A nanobody designed against ribosomal protein uL18

The starting design is a 118-residue nanobody (VHH) that sits against large ribosomal subunit protein uL18 using its CDR2 and CDR3 loops and one face of its framework. All structures and binding changes described here are a computer model's predictions, and none has been measured.

Target sequence: MLKKESRNELRKRKHARVRKKVFGTPERPRLCVFRSLKHIYAQIIDDTRGITLAAASTLSPEIRDRVGGKKNIEAARMVGQLIAEKAKERGITKVVFDRAGYKYHGRVAALADAAREGGLDF

Starting design: QWQLVESGGGLVQAGGSLRLSCTASGFTFTDRDMGWYRQTAGNEREWVAFIFSSGSAKYADSVKGRFTISRDNAKNTVYLQMNSLKPEDTAVYYCATRPVYGPSELSWGQGTPVTVSS

A model of the two together, with the target as the first chain:
């Protein structure tokens, strides 16, 4: 089957590129989410210094045993809870969210929801 | 393997201009946000300018109106035009990149030194 890009698909790609204007500052660092084949990661980044302020993932010792190698909605929530906890330890309460090219649904949304429940404002 | 190669640094008198270049290889340049940072001895690196893959730019307050970041996607190159240079602009200038997709930590070039004499 020949694959044909619709005008709607083209608009979505252009819109996604524009949304890549997320830039973390010390006052609102960037909460970035990404996934590998086996793991889900969250980072809080200060782009003005180019450093990671906090990180959590399904590999983090704090949750690794409870995750049990899974990459599901529950695992994503655990990562969200953990990144929020680590943020509080560092005095971080406000962030800007960066989906890193993923759609806002499923595991990404679950991580974000858990991070908000854990006290992050975004 | 990717590379970021900065050039154009040097010695210039206060009030002068320099143009820094950073040529990138080993990744899809159009899927990258690019930036310039600078560092003096004993201090943390500080952000100078950032240009998104879309072409939109941001600047630190200390350089607004004096510096312009731009990109040439055909040459895989990002530029920093530095005008009205001041001695406090003396630093090693680093090109940096982050992907639009996936892991979002910055990758750094080796740096190009800039000295602004009074």
């Amino acid at each position: 089957m020949l694959k044909k890009e619709s005008r709607n698909e083209l608009r979505k790609r252009k819109h996604a590129r524009v949304r890549k204007k997320v830039f973390g500052t010390p006052e609102r660092p960037r909460l970035c989410v990404f996934r590998s084949l086996k793991h889900i990661y969250a980072q809080i980044i200060d782009d003005t210094r180019g450093i990671t302020l906090a990180a959590a993932s399904t590999l983090s010792p704090e949750i690794r045993d409870r995750v049990g190698g899974k990459k599901n909605i529950e695992a994503a929530r655990m990562v969200g809870q953990l990144i929020a906890e680590k943020a509080k330890e560092r005095g971080i309460t406000k962030v800007v969210f960066d989906r890193a090219g993923y759609k806002y649904h499923g595991r990404v949304a679950a991580l974000a929801d858990a991070a908000r429940e854990g006290g992050l404002d975004f | 393997q990717w590379q970021l190669v900065e050039s154009g640094g040097g010695l210039v008198q206060a009030g002068g201009s320099l143009r820094l270049s950073c040529t990138a290889s080993g990744f899809t340049f159009t899927d990258r946000d690019m930036g310039w940072y600078r560092q003096t001895a004993g201090n943390e690196r500080e952000w100078v300018a950032f240009i998104f893959s879309s072409g939109s730019a941001k600047y630190a307050d200390s350089v607004k109106g004096r510096f312009t970041i731009s990109r040439d996607n055909a040459k895989n190159t990002v530029y920093l035009q530095m005008n009205s240079l001041k001695p406090e602009d003396t630093a090693v200038y680093y090109c940096a990149t982050r992907p639009v997709y996936g892991p979002s930590e910055l990758s750094w070039g080796q740096g190009t030194p800039v000295t602004v004499s009074s």

Numbering runs sequentially along each chain and follows no antibody scheme. In the binder's framework, Tyr37 hydrogen-bonds to the backbone of target Asp47, Glu44 forms a salt bridge with target Arg49, and Trp47 shares a backbone hydrogen bond with target Thr48. Binder Trp47, Phe50, Phe52 and Lys58 gather around target Phe23. In CDR3, Arg98 pairs with target Asp47, while Pro103 to Leu106 lie across the target's strands and a nearby loop, meeting Arg30, Phe34, Gln43, Gly50 and Thr52. Each mutant is made from the parent, meaning the best design so far, and is compared with it.

The first mutant combines Phe50Leu and Ser53Arg in CDR2 and gives a predicted loss. Leucine keeps the contact that Phe50 has with target Phe23. Ser53 only grazes target Arg17, whereas the arginine brings a positive charge close to target Arg19. Repulsion is a plausible cause, but so is the missing aromatic ring at 50. The starting design remains the parent.

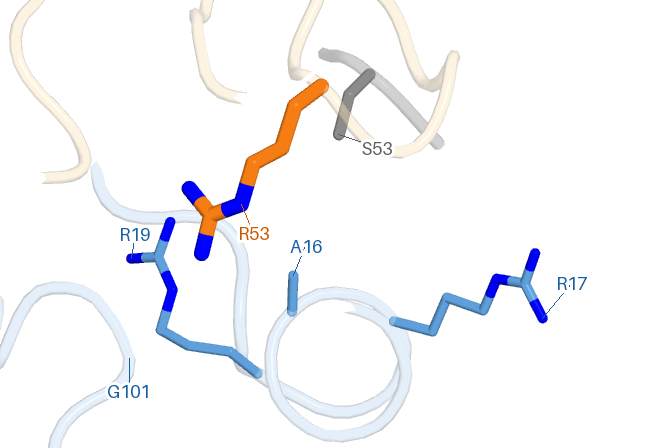
Ser53Arg near target Ala16, Arg17 and Arg19, with the old side chain in gray, the new one in orange and target residues in blue. Each close-up shows one of several predicted models, with close polar atoms joined by dashes; some don't hold up in repeat predictions, and the text doesn't count them.

Arg98Glu, in CDR3, sends computed binding sharply down. Arg98 forms a salt bridge with target Asp47 and a hydrogen bond to the backbone of target Val22, although it lies against the like-charged target Arg30. Glutamate reverses the pattern, pairing with target Arg19 and Arg30 but sitting near the negative Asp47. The pose shifts, and binder Ser104 loses its hydrogen bond to Arg30. The new salt bridges apparently cannot repay that disruption, and the change is dropped.

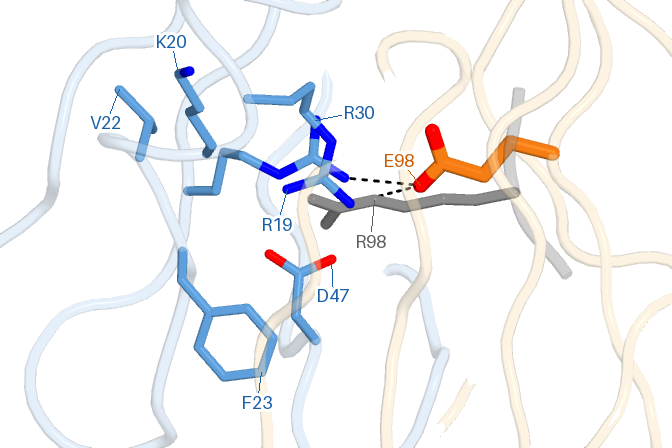
Arg98Glu with target Arg19, Val22, Arg30 and Asp47.

Arg98Trp is predicted to diminish binding and is also set aside. The indole rests against target Ile45 and Gly50, but the arginine's bonds to Asp47 and Val22 are gone. The pose shifts again, and binder Phe52 and Pro103 give up contacts. Nonpolar bulk seems a poor substitute for polar bonds that may help position the whole binder.

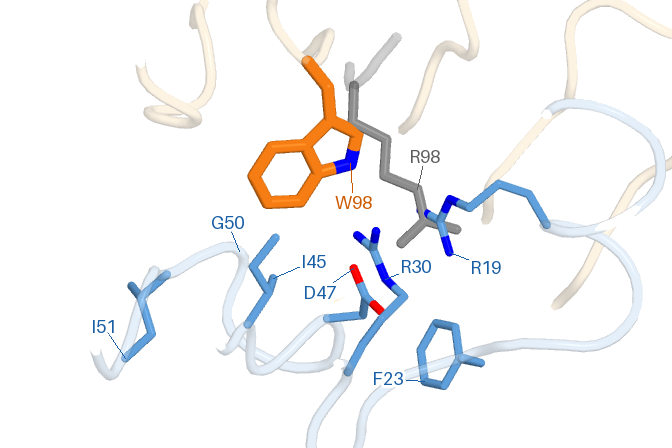
Arg98Trp with target Arg30, Ile45, Asp47 and Gly50.

Phe52Val with Glu105Asp brings a large predicted loss. In CDR2, Phe52 spans the target loop from Lys20 to Phe23, while the small valine finds no lasting contact. In CDR3, Glu105 hydrogen-bonds to target Gln43 and Thr52, and aspartate, one carbon shorter, reaches only Gln43. Both changes sacrifice reach, so either could be responsible, and neither is kept.

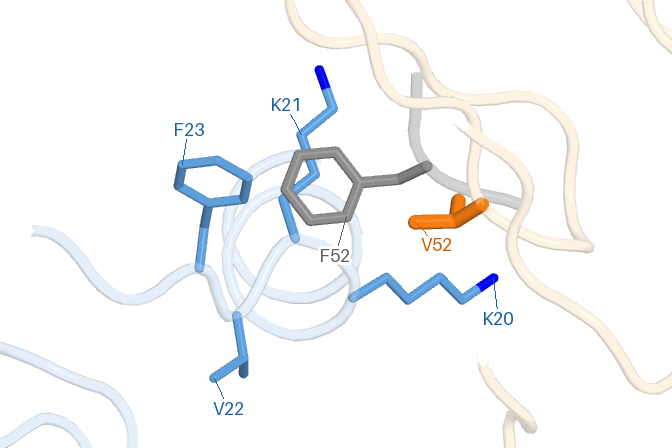
Phe52Val beside target Lys20, Lys21, Val22 and Phe23.

With Phe52Trp and Tyr101Gln, computed binding goes up. Tryptophan lays its broad ring against target Lys21 and Phe23, though without phenylalanine's contacts to Lys20 and Val22. In CDR3, Tyr101 simply leans on target Gly101, whereas glutamine hydrogen-bonds to the backbone of target Ala100 and touches target Tyr102. An amide suits exposed loop backbone and an indole suits a lysine's hydrocarbon stem, but the gain belongs to the pair. This mutant becomes the parent.

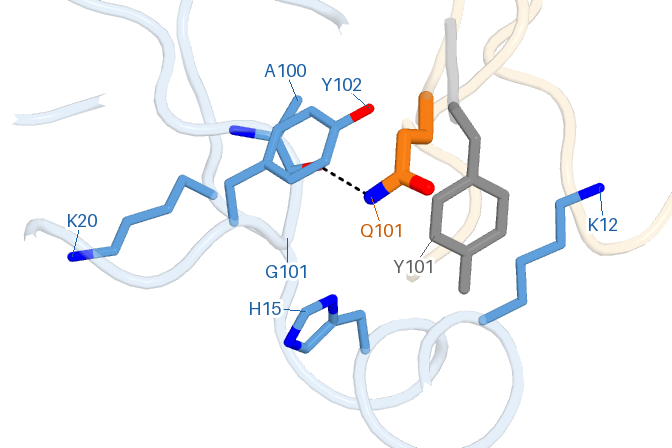
Tyr101Gln with target Ala100, Gly101 and Tyr102.

Ser56Arg plus Gly102Tyr yields a predicted loss, so the parent stands. Position 56 in CDR2 touches target Lys21 as either residue. Gly102 in CDR3 only brushes target Phe34, while tyrosine spreads over target Phe34, Tyr41, Gln43 and Ala55. Its neighbors pay a price: binder Gln101 lets go of the target's Ala100 backbone and Tyr102, and binder Pro103 leaves Phe34. The ring may displace more useful contacts than it adds, and arginine beside a lysine may hurt too.

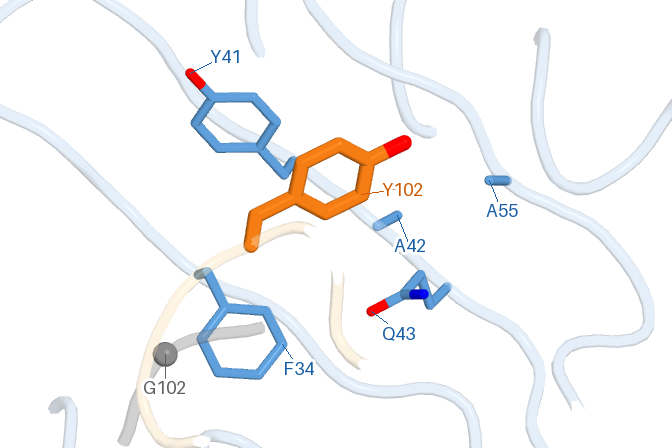
Gly102Tyr with target Phe34, Tyr41, Gln43 and Ala55, the old binder laid onto the new pose.

Val100Phe and Gly102Ala, both in CDR3, are together predicted to diminish binding. Val100 skims target Arg19 and Ala100, and the larger phenylalanine manages only a glancing contact with target Phe34. Alanine meets target Phe34 and Tyr41, but the pose shifts and binder Gln101 again loses its hold on target Ala100 and Tyr102. That rearrangement is a likely cost, and neither change is carried forward.

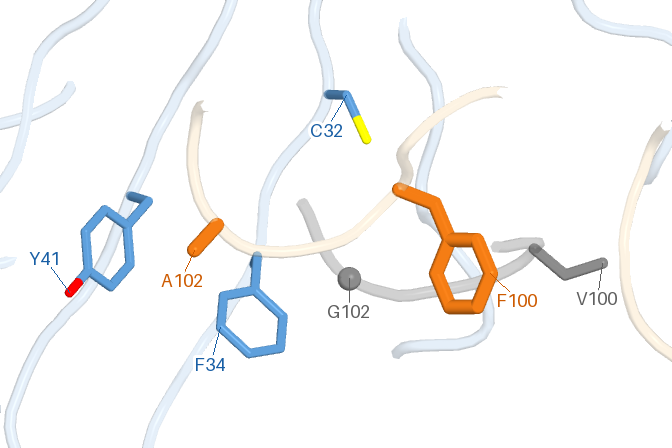
Val100Phe and Gly102Ala with target Cys32, Phe34 and Tyr41, the old binder laid onto the new pose.

Ser104Gln is predicted to boost binding. Serine at this CDR3 position hydrogen-bonds to target Arg30, makes a backbone hydrogen bond with target Gln43 and touches target Ile45. Glutamine keeps all of this and also lies against target Cys32 and Gln43. Its extra length appears to cover more of the strand surface while its polar tip still satisfies Arg30. The new parent carries Trp52, Gln101 and Gln104.

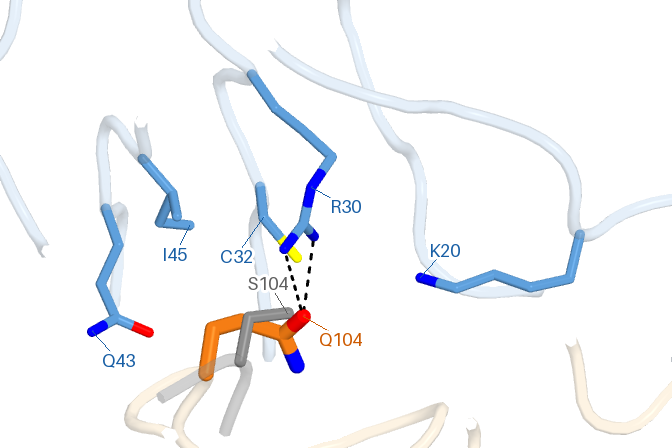
Ser104Gln with target Arg30, Cys32, Gln43 and Ile45.

Pairing Trp52Leu with Gln104Thr produces a large predicted loss. In the parent, Trp52 covers target Lys21 and Phe23, and Gln104 engages the target's strands. The mutant cannot be placed reliably on the target, so there are no new contacts to explain the result. Shrinking side chains at separate parts of the interface may leave too little to fix its position. The parent is retained.

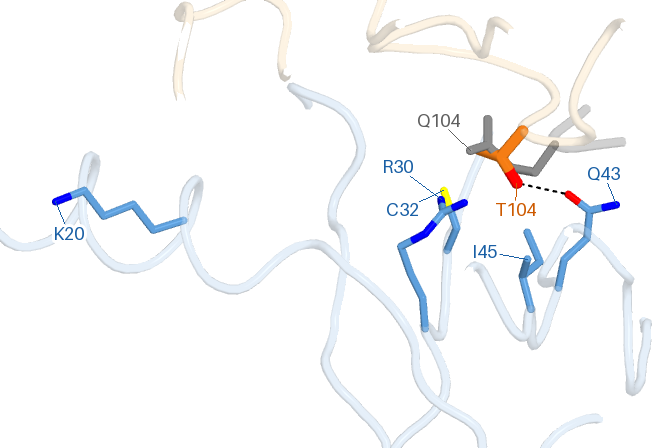
Gln104Thr with target Arg30, Cys32, Gln43 and Ile45.

Ser54Gly leaves computed binding about level and is not adopted. This CDR2 serine makes only faint contact with Ala16 and Arg17 in a target helix, and glycine stays just within reach of Ala16. Binder Trp52 picks up a contact with target Val22. The serine hydroxyl seems to contribute little.

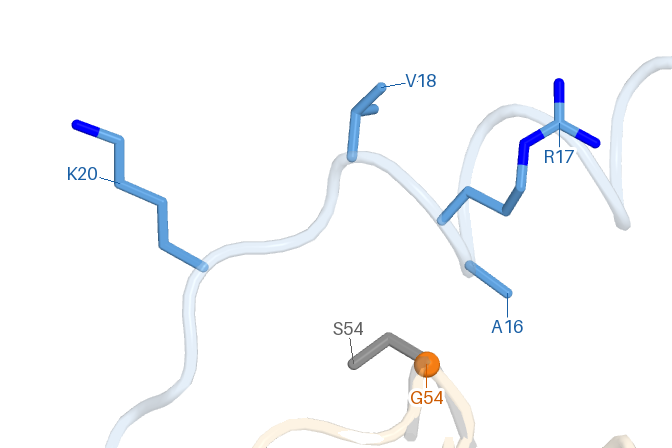
Ser54Gly near target Ala16, Arg17, Val18 and Lys20.

Ser56Leu makes no appreciable difference to predicted binding. Serine and leucine both rest against target Lys21, and the added hydrocarbon finds no new partner, which suggests a tolerant spot at the edge of the interface. The parent keeps its serine.

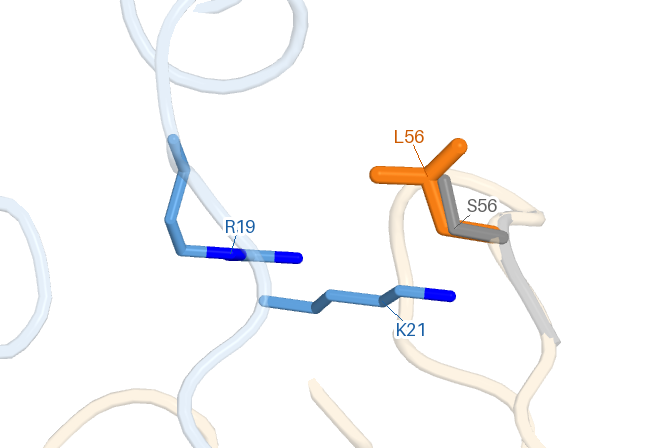
Ser56Leu near target Arg19 and Lys21.

For Arg98Tyr with Gln104Thr, computed binding goes far down. Tyrosine touches and hydrogen-bonds to target Asp47, but being neutral it cannot reproduce the salt bridge. Threonine bonds to target Gln43 and touches Ile45, yet lacks glutamine's contacts with target Arg30 and Cys32. Binder Gln101 also comes away from target Ala100 and Tyr102. The cost may be spread along CDR3, and both changes are discarded.

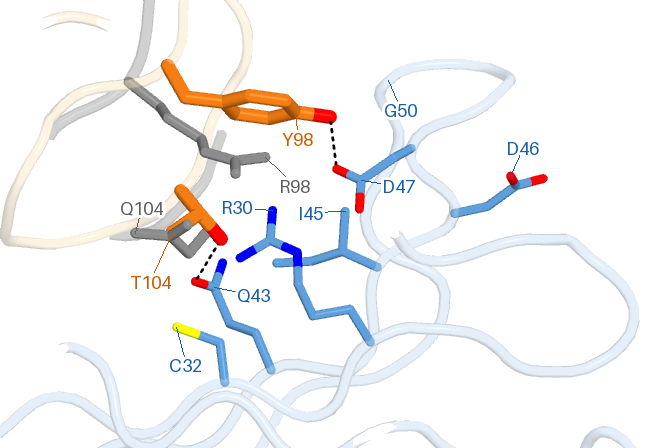
Arg98Tyr and Gln104Thr with target Arg30, Cys32, Gln43, Ile45 and Asp47.

Gly102Met on its own is predicted to diminish binding greatly. Glycine has only marginal contact with target Phe34 and Gln43, while methionine settles against target Phe34 and Tyr41. Binder Arg98 gains contacts too, but binder Gln101 loses its hydrogen bond to target Ala100, just as in the mutants with tyrosine or alanine at 102. Glycine probably permits a loop shape that side chains disturb, and it stays in the parent.

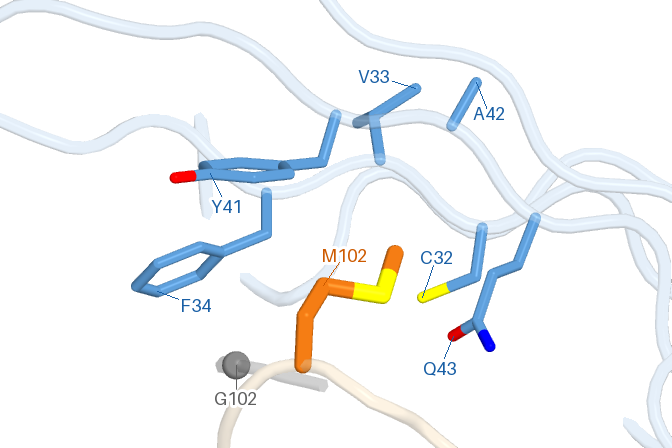
Gly102Met with target Phe34, Tyr41 and Gln43.

Ser54Thr is predicted to be roughly neutral. Threonine's extra methyl group turns serine's light touch on target Ala16 and Arg17 into fuller contact, without evident benefit. As with glycine here, the result suggests that this contact with the helix matters little. The parent is unchanged.

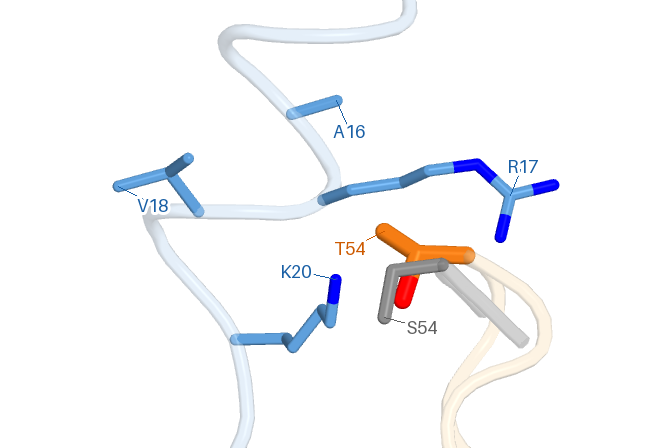
Ser54Thr near target Ala16, Arg17, Val18 and Lys20.

Trp52Arg together with Glu105Arg causes a large predicted loss. Arg52 hydrogen-bonds to the backbone of target Val22 but gives up the indole's contacts with Lys21 and Phe23. Arg105 hardly reaches target Gln43, to which glutamate makes a hydrogen bond. Added positive charge may also be unwelcome on a surface so rich in lysine and arginine. Neither change is kept.

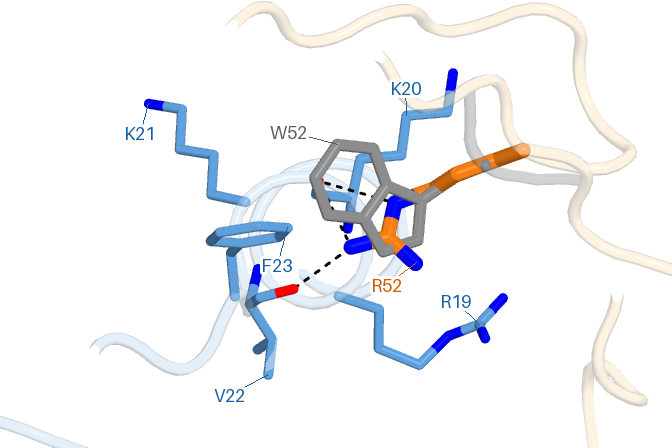
Trp52Arg beside target Lys21, Val22 and Phe23.

With Trp52Leu alone, computed binding goes down, so tryptophan stays. Leucine still touches target Lys21 but no longer meets target Phe23, which supports the idea that a large ring is useful for spanning both. The predicted loss is smaller than when Gln104Thr accompanies this change, implying that threonine adds a cost of its own in that mutant.

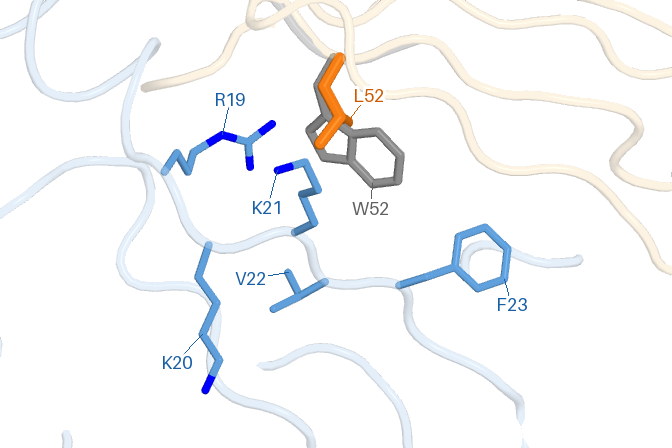
Trp52Leu beside target Lys21, Val22 and Phe23.

Gln104Leu results in a steep predicted loss and is dropped. Leucine is close to glutamine in size, but its side chain cannot hydrogen-bond. The bonds to target Arg30 and Gln43 and the contacts with Cys32 and Ile45 vanish, leaving a slight touch on Gln43. Binder Pro103 loses target Phe34, and binder Glu105 loses its own bond to Gln43. The amide seems to help seat this whole stretch of CDR3.

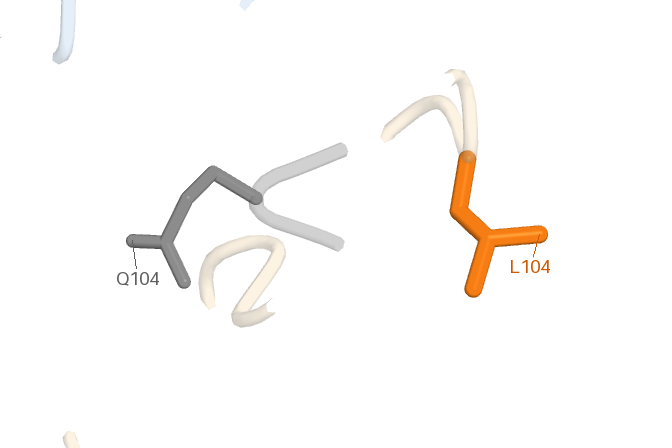
Gln104Leu, with the old binder laid onto the new pose and no target residue near enough to be drawn.

Trp52Phe combined with Gln104Thr is predicted to diminish binding severely. Phenylalanine, the starting residue, touches target Lys21 and Val22, where tryptophan touches Lys21 and Phe23. Threonine retains only the contact with target Cys32, and binder Gln101 loses its bond to target Ala100 and its contact with Tyr102. Every mutant containing Thr104 shows a large predicted loss, which casts suspicion on that short, branched residue, although it is never tested alone. The parent stands.

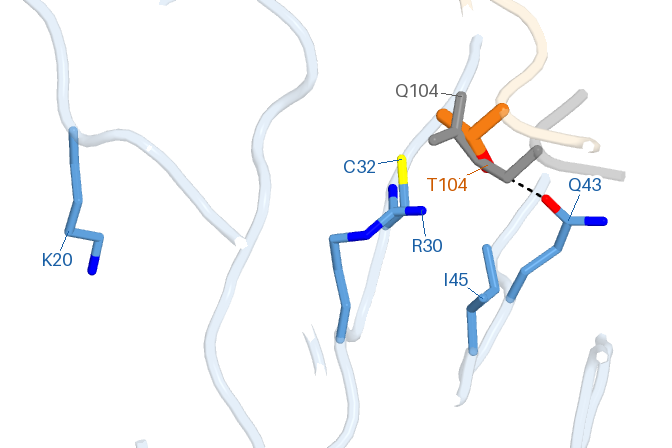
Gln104Thr with target Lys20, Arg30, Cys32, Gln43 and Ile45.

The best design overall carries Phe52Trp, Tyr101Gln and Ser104Gln. It shows a large predicted gain over the starting design, and its interface is modelled with confidence.

Final design: QWQLVESGGGLVQAGGSLRLSCTASGFTFTDRDMGWYRQTAGNEREWVAFIWSSGSAKYADSVKGRFTISRDNAKNTVYLQMNSLKPEDTAVYYCATRPVQGPQELSWGQGTPVTVSS

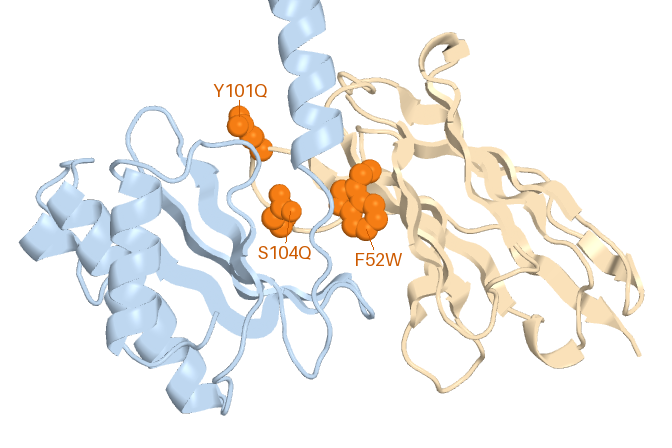
The whole final complex, with the target in pale blue, the binder in pale orange and the side chains from Phe52Trp, Tyr101Gln and Ser104Gln as orange spheres.

Against this face of uL18, the predictions favor a large aromatic residue at binder position 52 to cover target Lys21 and Phe23, arginine at 98 to pair with target Asp47, and glutamine at 104 to bond with target Arg30 while lying across Cys32, Gln43 and Ile45. They also favor glycine at 102, apparently because it lets binder Gln101 reach the backbone of target Ala100. Glutamine at 101 and glutamate at 105 supply hydrogen bonds in the favored design, though neither position is changed in isolation. The framework contacts of binder Tyr37, Glu44 and Trp47 are present at both start and finish but go untested, while positions 54 and 56 accept the neutral replacements tried without a predicted gain.

The predictions argue against small or aliphatic residues at 52, any loss of the charge pair at 98, side chains at 102, and leucine or probably threonine at 104. Extra arginines near this basic surface also look unpromising, though each comes with a second change. Added contact is not enough by itself, and the favored way to gain it is to extend a side chain while preserving the hydrogen bonds that seat CDR3.